User: The target is an XRE family transcriptional regulator from Limnoglobus roseus.

Target sequence: MPFSGQKMRELREEAGVDREQLANEVGSTKQYISHLENGVKKNPAFDLVERLAKALGTECTAFAADGVAEQEEPPTPKKKPRK

Starting nanobody, numbered sequentially along the chain: QVQLQESGGGLVMTGGSLRLSCAVSGRSGSYYNVAWFRQAPGKEREFVSGMRSYDGITYSADSVKDRFTISRDKTKNTVYLQMNSLKPEDTAVYYCAARVPFSSLSSWGESEFRYWGQGTQVTVSS

A model of the two together, with the target as the first chain:
């Protein structure tokens, strides 16, 4: 579900690949890869995630954030302003 | 983080055989494209044989393709070079090297390989 730039960075480093090499392989830019890893960009297109997984020898699920996306807050009943 | 360690070198007579091993640690060697290179004294390092990771297809330099065979054992995370019919001109330090299996990295030039072992000496005597 939510994309984890940290997981991507870990997998990239385990593969021995720098950001420029990964960007070239997946048809992106070094800057965009950096922004994903650092959390500046959080919503990569699904087809890019598929290319990242293929390039790094893994599945798209390896980029899923660890349980962080569970409930941030229980929905409060329309108590929000109207109001 | 990825480390490569060669073994199996030594002294052998012309016409003999050796099998070199390259143990890959850190990450599965079945992910990486792995190749053997060699460097004779006073010469540039040259490609010997390589294996494409995802399908195991192999490539060899013309000078060795009828005599040397690269293979792997995924369970031991090890790549081998079987060297048969050895000649004195095969005398060199042999290195194993690894690179990511990116489609944009399709040559077997040494500049595309990021990880290198320390080398093992093969000496072929008359």
């Amino acid at each position: 579900m939510p994309f984890s730039g940290q997981k991507m960075r870990e997998l990239r480093e385990e593969a021995g690949v720098d950001r420029e090499q990964l960007a070239n392989e997946v048809g992106s830019t070094k800057q965009y890869i950096s922004h994903l890893e650092n959390g500046v960009k959080k919503n990569p297109a699904f087809d890019l995630v598929e290319r990242l997984a293929k390039a790094l020898g893994t599945e798209c699920t390896a980029f899923a954030a660890d349980g962080v996306a569970e409930q941030e807050e229980p929905p409060t009943p329309k108590k929000k302003p109207r109001k | 983080q990825v480390q490569l360690q060669e073994s199996g070198g030594g002294l052998v007579m012309t016409g003999g055989s050796l099998r070199l091993s390259c143990a890959v640690s850190g990450r599965s060697g079945s992910y990486y494209n792995v190749a053997w290179f060699r460097q004779a004294p006073g010469k540039e390092r040259e490609f010997v044989s390589g294996m494409r990771s995802y399908d195991g297809i192999t490539y060899s330099a013309d000078s060795v393709k009828d005599r040397f065979t690269i293979s792997r054992d995924k369970t031991k995370n090890t790549v081998y070079l079987q060297m048969n019919s050895l000649k004195p001109e095969d005398t060199a330090v042999y290195y194993c090297a690894a690179r990511v299996p990116f489609s944009s990295l399709s040559s077997w030039g040494e500049s595309e390989f990021r990880y290198w072992g320390q080398g093992t000496q093969v000496t072929v005597s008359s």

Advisor: The structures and binding effects that follow may be plausible, but all are computed and none is measured.

User: What does Phe102Glu do in the nanobody's CDR3?

Advisor: It is predicted to impair binding. Phe102 rests against the target's Val17, Gln21, Leu22, Glu25 and Ala55, whereas the mutant has no reliable docked position. Glutamate probably suits this largely nonpolar patch poorly, and it would bring a negative charge close to Glu25. The starting design remains the template, the best design so far.

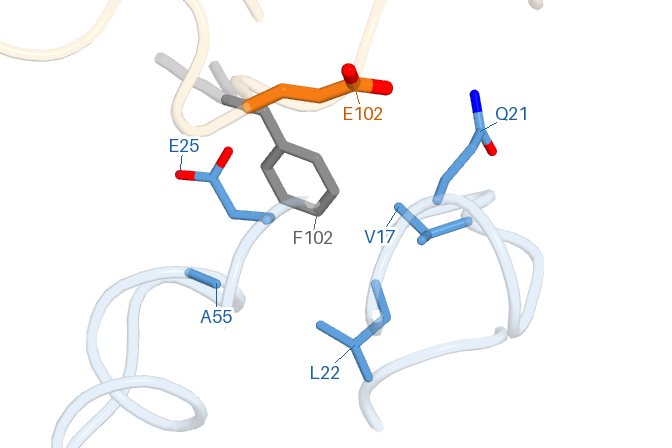
Phe102Glu is overlaid on the template's pose near target Val17, Gln21, Leu22, Glu25 and Ala55, with the old side chain gray, the new one orange and the target's residues blue. These views use one predicted model apiece and draw its polar contacts as dashes; the text goes by what most predictions agree on, which may be fewer bonds.

User: And the opposite charge, Phe102Arg?

Advisor: This mutant scores below the template, again without a dependable pose. Arginine could in principle pair with the target's Glu25, but with both charges faring poorly, the likelier need is nonpolar contact with Val17 and Ala55. Phe102 stays.

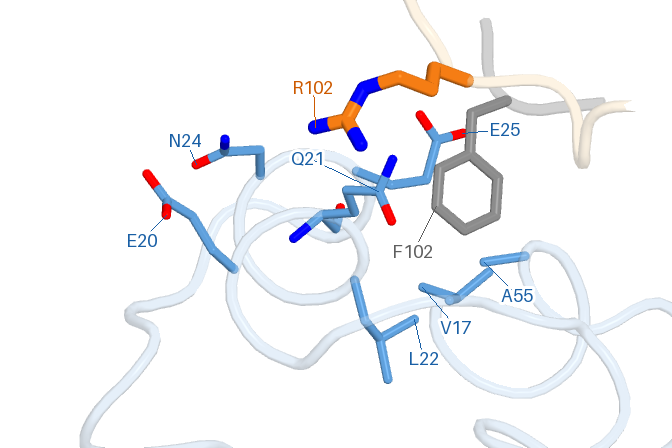
Phe102Arg is overlaid on the template's pose, with target residues including Val17, Gln21, Glu25 and Ala55.

User: How about Tyr32Ile/Phe102Leu?

Advisor: That gives a better predicted binder and becomes the template. Leu102 keeps the phenylalanine's contacts with target Val17, Gln21, Glu25 and Ala55, though not Leu22, so the ring appears dispensable. In CDR1, Tyr32 grazed the target's Glu14, while Ile32 grazes Gly57. The binder's Val100 also gains contact with target Leu56. Neither substitution can be credited alone.

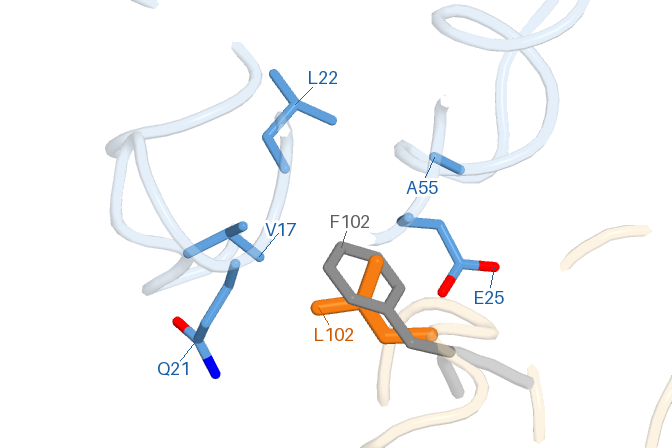
Phe102Leu is shown with target Val17, Gln21, Leu22, Glu25 and Ala55.

User: What happens with Ser103Leu/Arg114Ile, both in CDR3?

Advisor: The mutant scores far below the template and is dropped. Ser103 hydrogen-bonds to target Glu25 through both backbone and side chain. Arg114 hydrogen-bonds to the target backbone at Glu13 and Glu14 and lies against Ala15 and Gly16. Leucine and isoleucine side chains cannot make such bonds, which may be why no convincing complex emerges, although either substitution could be responsible.

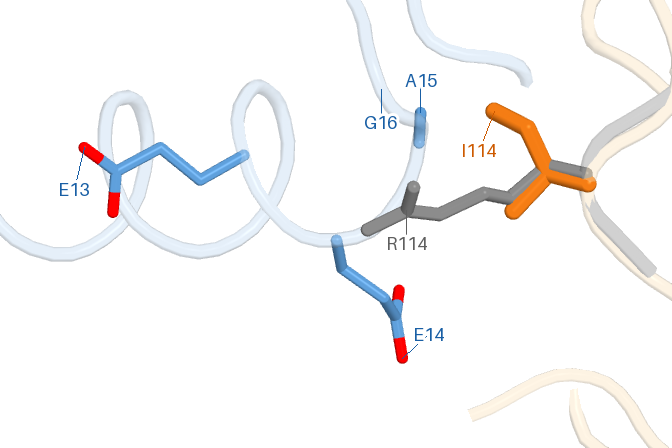
Arg114Ile is overlaid on the template's pose beside target Glu13, Glu14, Ala15 and Gly16.

User: What about Leu105Tyr, in the same loop?

Advisor: It is predicted to improve binding, and it is carried forward. Leu105 only brushed the target's Gln21, while Tyr105 brushes Val17 as well. Elsewhere, the binder's Tyr115 gains a hydrogen bond to target Glu14. The larger ring may cover the edge of the nonpolar patch better, but such light contact is a weak explanation.

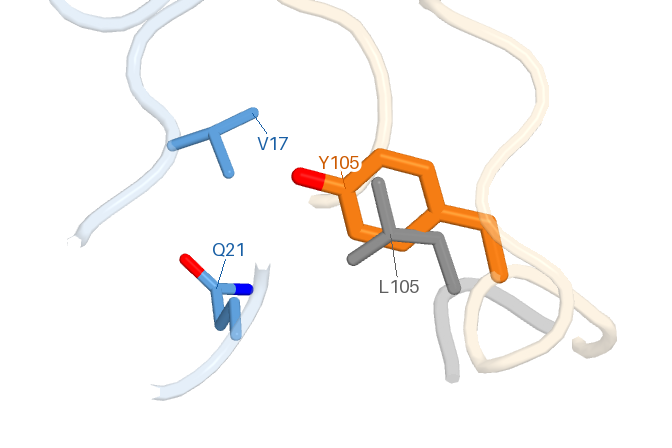
Leu105Tyr is shown with target Val17 and Gln21.

User: How does Ile32Thr fare in CDR1?

Advisor: It makes a much poorer predicted binder, so Ile32 stays. The isoleucine's faint contact with target Gly57 disappears, while the binder's Tyr31 gains a hydrogen bond to target Glu59. These shifts hardly account for so large a drop. Perhaps the loop needs a larger, more hydrophobic residue here to hold its shape.

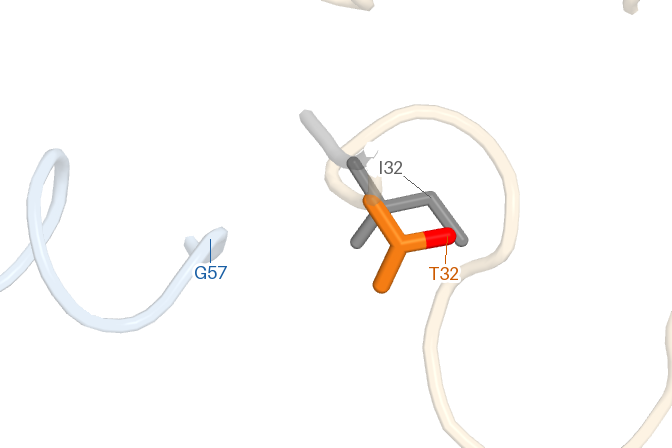
Ile32Thr is shown with target Gly57.

User: And Tyr54Leu/Phe113Met/Arg114Lys?

Advisor: Together they are predicted to impair binding severely, leaving the template unchanged. Tyr54, in CDR2, lay against the target's Lys54, Phe113 had no stable target contact, and Arg114 bonded to the target backbone at Glu13 and Glu14. The mutant cannot be placed reliably. Lysine keeps the charge but lacks arginine's broad hydrogen-bonding group, although losing either aromatic ring could matter as much.

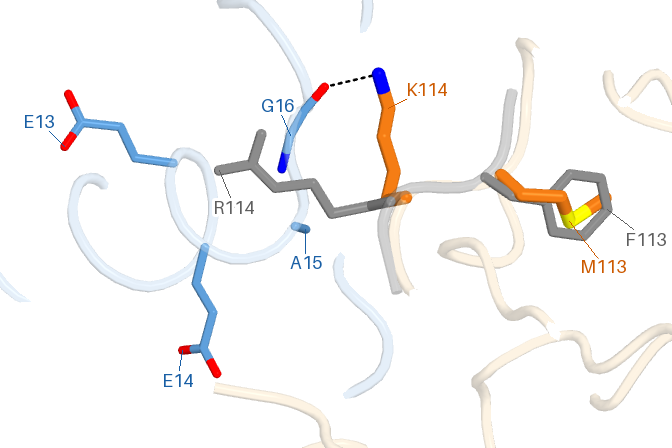
Arg114Lys and Phe113Met are shown with target Glu13, Glu14, Ala15 and Gly16.

User: What does Arg27Leu do in CDR1?

Advisor: It scores below the template and is not kept. Arg27 forms a salt bridge with target Glu14 and a hydrogen bond to the backbone of Leu56, whereas leucine merely skims Leu56 and Gly57. The binder's Tyr115 also loses its bond to Glu14. Neighboring Ser28 picks up hydrogen bonds to target Gly57 and Glu59 and contact with Thr58, apparently too little to replace the arginine's polar interactions.

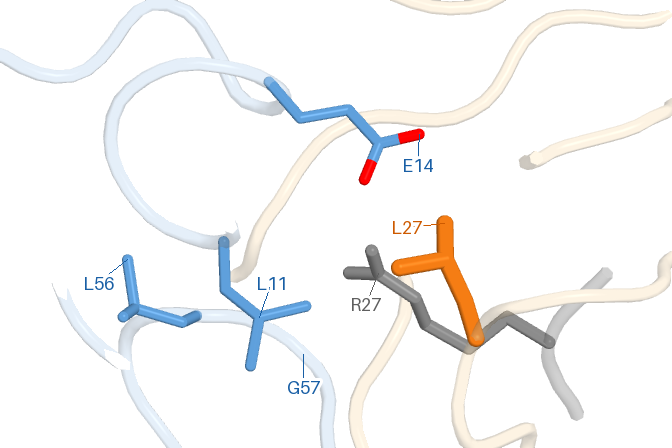
Arg27Leu is shown with target Leu11, Glu14, Leu56 and Gly57.

User: What about Ser103Pro?

Advisor: The result is a far poorer predicted binder with no trustworthy pose, so Ser103 stays. Proline has neither a hydroxyl nor a backbone NH, the groups serine can offer to the target's Glu25, and it may also distort CDR3. This supports the idea that losing the serine contributed to the Ser103Leu/Arg114Ile result.

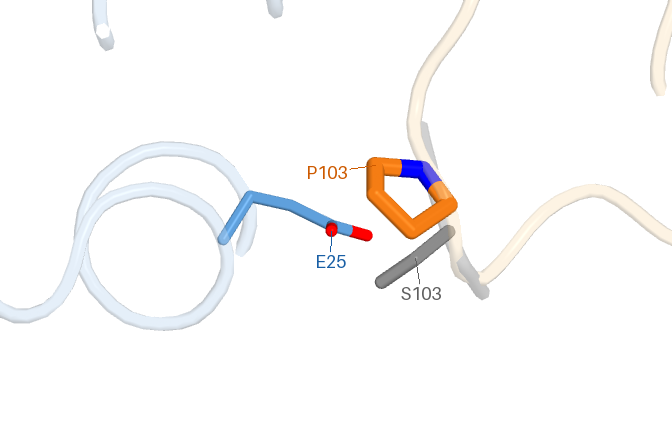
Ser103Pro is overlaid on the template's pose beside target Glu25.

User: How does Tyr31Thr/Arg114Pro compare?

Advisor: It scores about level with the template, which is retained. Tyr31 lay against target Gly57 and Glu59, while Thr31 contacts Gly57 and hydrogen-bonds to its backbone. Pro114 keeps only the contact with target Ala15, giving up the arginine's backbone bonds. The binder's Arg27 gains contact with target Thr58, and its Tyr115 loses the bond to Glu14. Gains may offset losses, but evidently Arg114 is not indispensable in this combination.

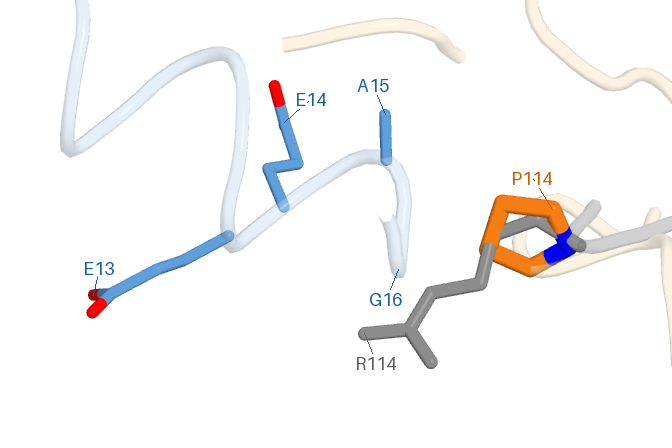
Arg114Pro is shown with target Glu13, Glu14, Ala15 and Gly16.

User: And Tyr54Gln/Val100Leu/Tyr105Leu?

Advisor: This mutant falls far below the template in score and is set aside. Tyr54 contacted the target's Lys54, Val100 fitted against Ala15 and Leu56, and Tyr105 lightly touched Val17 and Gln21. No dependable pose remains. Returning to Leu105 undoes an earlier gain, and a longer side chain at 100 may crowd its site, but the three effects cannot be separated.

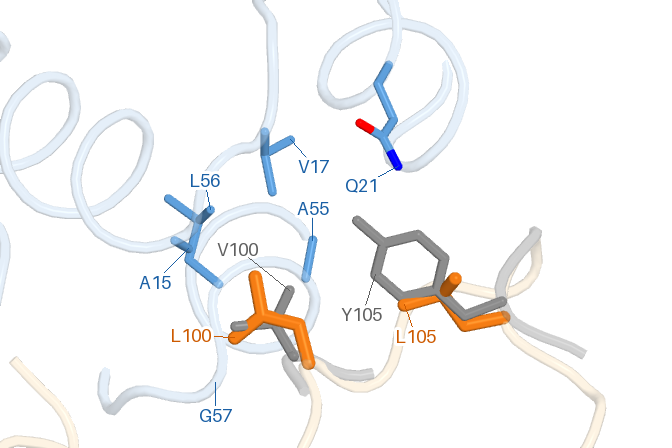
Val100Leu and Tyr105Leu are shown with target Ala15, Val17, Gln21, Ala55, Leu56 and Gly57.

User: What happens with Arg27Asn?

Advisor: Predicted binding is greatly impaired, and Arg27 stays. Asparagine just grazes target Gly57, with no salt bridge to Glu14 or bond to the Leu56 backbone, and the binder's Tyr115 again loses its bond to Glu14. Taken with Arg27Leu, this suggests that the position needs arginine's reach and positive charge, and that polarity alone is not enough.

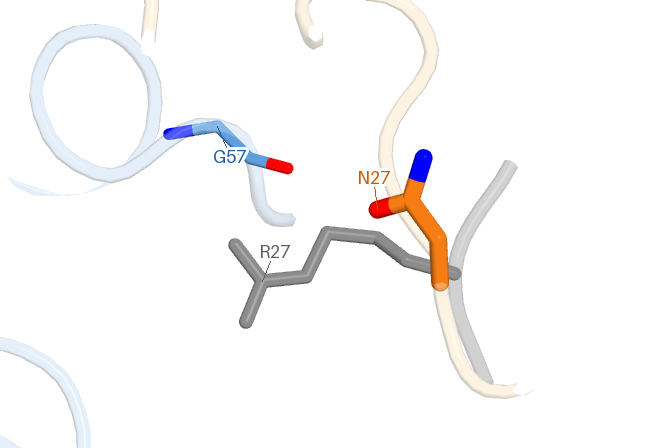
Arg27Asn is shown beside target Gly57, with the old binder overlaid on the new pose.

User: What about Ser53Ala, in CDR2?

Advisor: It scores above the template and takes its place. Neither serine nor alanine makes lasting contact with the target. The binder's Tyr31 gains a hydrogen bond to target Glu59, while its Tyr115 loses the one to Glu14. That exchange does not clearly explain the gain, which may come indirectly from how the loops sit.

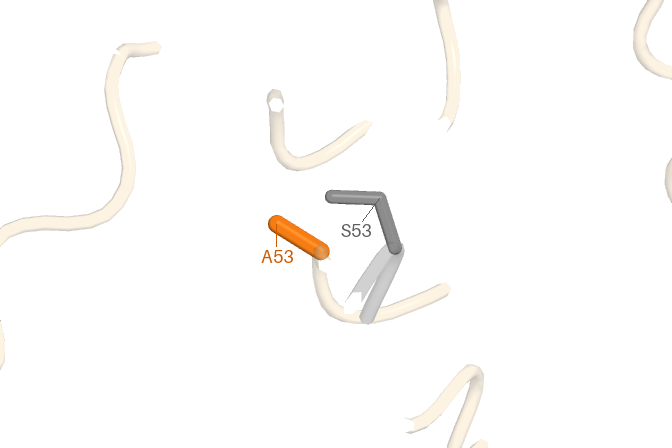
Ser53Ala is shown with no target residue close enough to be drawn.

User: How does Pro101Leu/Tyr105Phe do?

Advisor: It is a much poorer predicted binder, lacking a reliable pose, and is not adopted. Pro101 lightly touched target Glu25 and the stretch from Lys54 to Gly57, while Tyr105 skimmed Gly16, Val17 and Gln21. Proline's rigidity may position the CDR3 residues on either side, and leucine would relax it. A role for the lost tyrosine hydroxyl cannot be excluded.

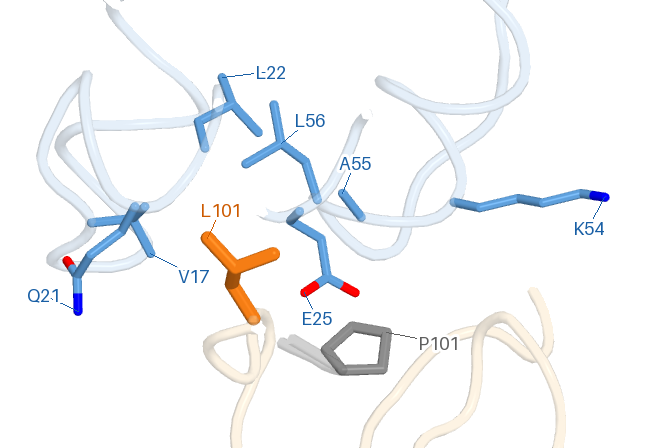
Pro101Leu is shown with target residues including Glu25, Lys54, Ala55 and Leu56.

User: And Leu102Arg on this template?

Advisor: It is predicted to impair binding sharply, so Leu102 stays. Leucine nestles against target Val17, Gln21, Glu25 and Ala55, while the arginine mutant finds no convincing position. This echoes the earlier charged substitutions and strengthens the inference that this patch prefers a hydrophobic side chain.

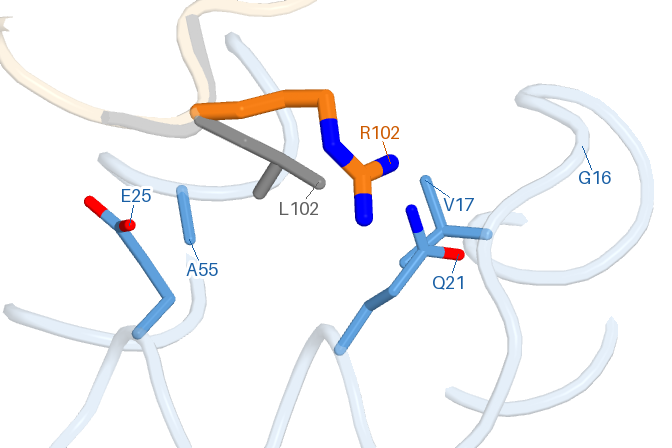
Leu102Arg is overlaid on the template's pose near target Gly16, Val17, Gln21, Glu25 and Ala55.

User: What does Tyr54Arg/Ser104Val/Arg114Lys do?

Advisor: The mutant scores far below the template and is discarded. Arg54 loses the tyrosine's contact with the target's Lys54, possibly because like charges repel. Ser104 brushed target Glu25, and Val104 brushes Gln21 too, while the binder's Leu102 loses contact with Gln21. Lys114 touches target Ala15 but makes none of the arginine's backbone bonds. Any of these changes could contribute.

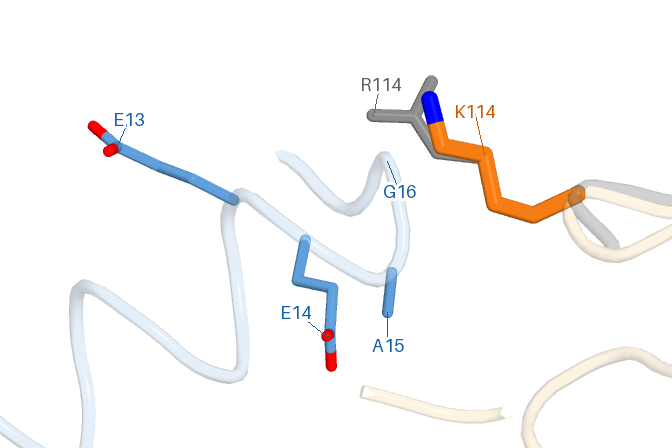
Arg114Lys is shown with target Glu13, Glu14, Ala15 and Gly16.

User: How about Ile32Leu/Asn33Asp/Glu112Gln?

Advisor: The combination is predicted to improve binding and becomes the template. Leu32 grazes target Gly57 as isoleucine did, and binder positions 33 and 112 have no persistent target contact before or after. The binder's Tyr115 regains its hydrogen bond to target Glu14. The contacts explain little, so the benefit may lie in loop support, with no single substitution identifiable as its source.

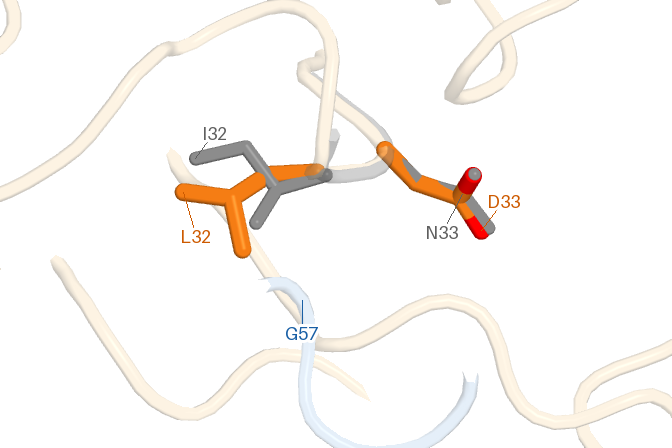
Ile32Leu and Asn33Asp are shown with target Gly57.

User: Which design is best overall?

Advisor: The latest template, which differs from the start by Tyr32Leu/Asn33Asp/Ser53Ala/Phe102Leu/Leu105Tyr/Glu112Gln. It is a far better predicted binder than the starting nanobody, and its interface is modelled with confidence.

Its sequence is: QVQLQESGGGLVMTGGSLRLSCAVSGRSGSYLDVAWFRQAPGKEREFVSGMRAYDGITYSADSVKDRFTISRDKTKNTVYLQMNSLKPEDTAVYYCAARVPLSSYSSWGESQFRYWGQGTQVTVSS

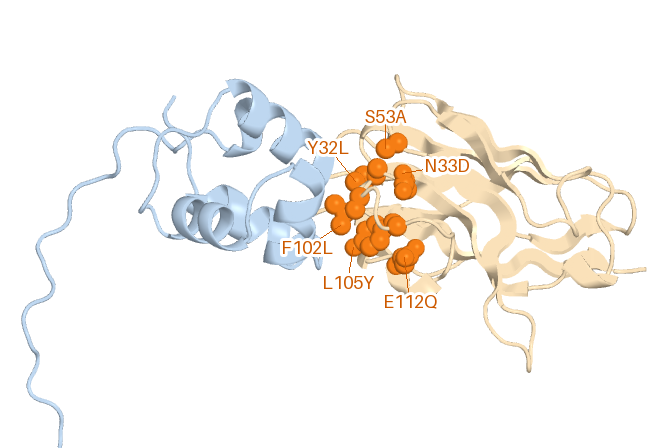
The final complex shows the target in pale blue and the binder in pale orange, with side chains that differ from the start as orange spheres.

User: What does this target want from a binder?

Advisor: The predictions favor a hydrophobic center with polar anchors around it. In the binder's CDR3, Leu102 covers target Val17, Glu25 and Ala55, Val100 meets Ala15 and Leu56, and Ser103 hydrogen-bonds to Glu25. In CDR1, Arg27 supplies a long, positive side chain that pairs with target Glu14 and bonds to the backbone of Leu56 and Gly57.

Around these, the binder's Arg114, Tyr115 and Gln1 backbone form hydrogen bonds to the target's Glu13–Glu14 segment, its Tyr31 lies along Gly57 to Glu59, and its Tyr54 meets the target's Lys54. Positions 31 and 114 show some latitude, at least when changed together. The predictions also favor tyrosine over leucine at 105, alanine over serine at 53, and leucine or isoleucine at 32, despite little or no direct contact.

They disfavor charge at binder position 102, proline at 103, threonine at 32, and shorter, neutral replacements for Arg27. Changes to Tyr54, Val100 or Pro101 also call for caution, although these appear only in combined mutants.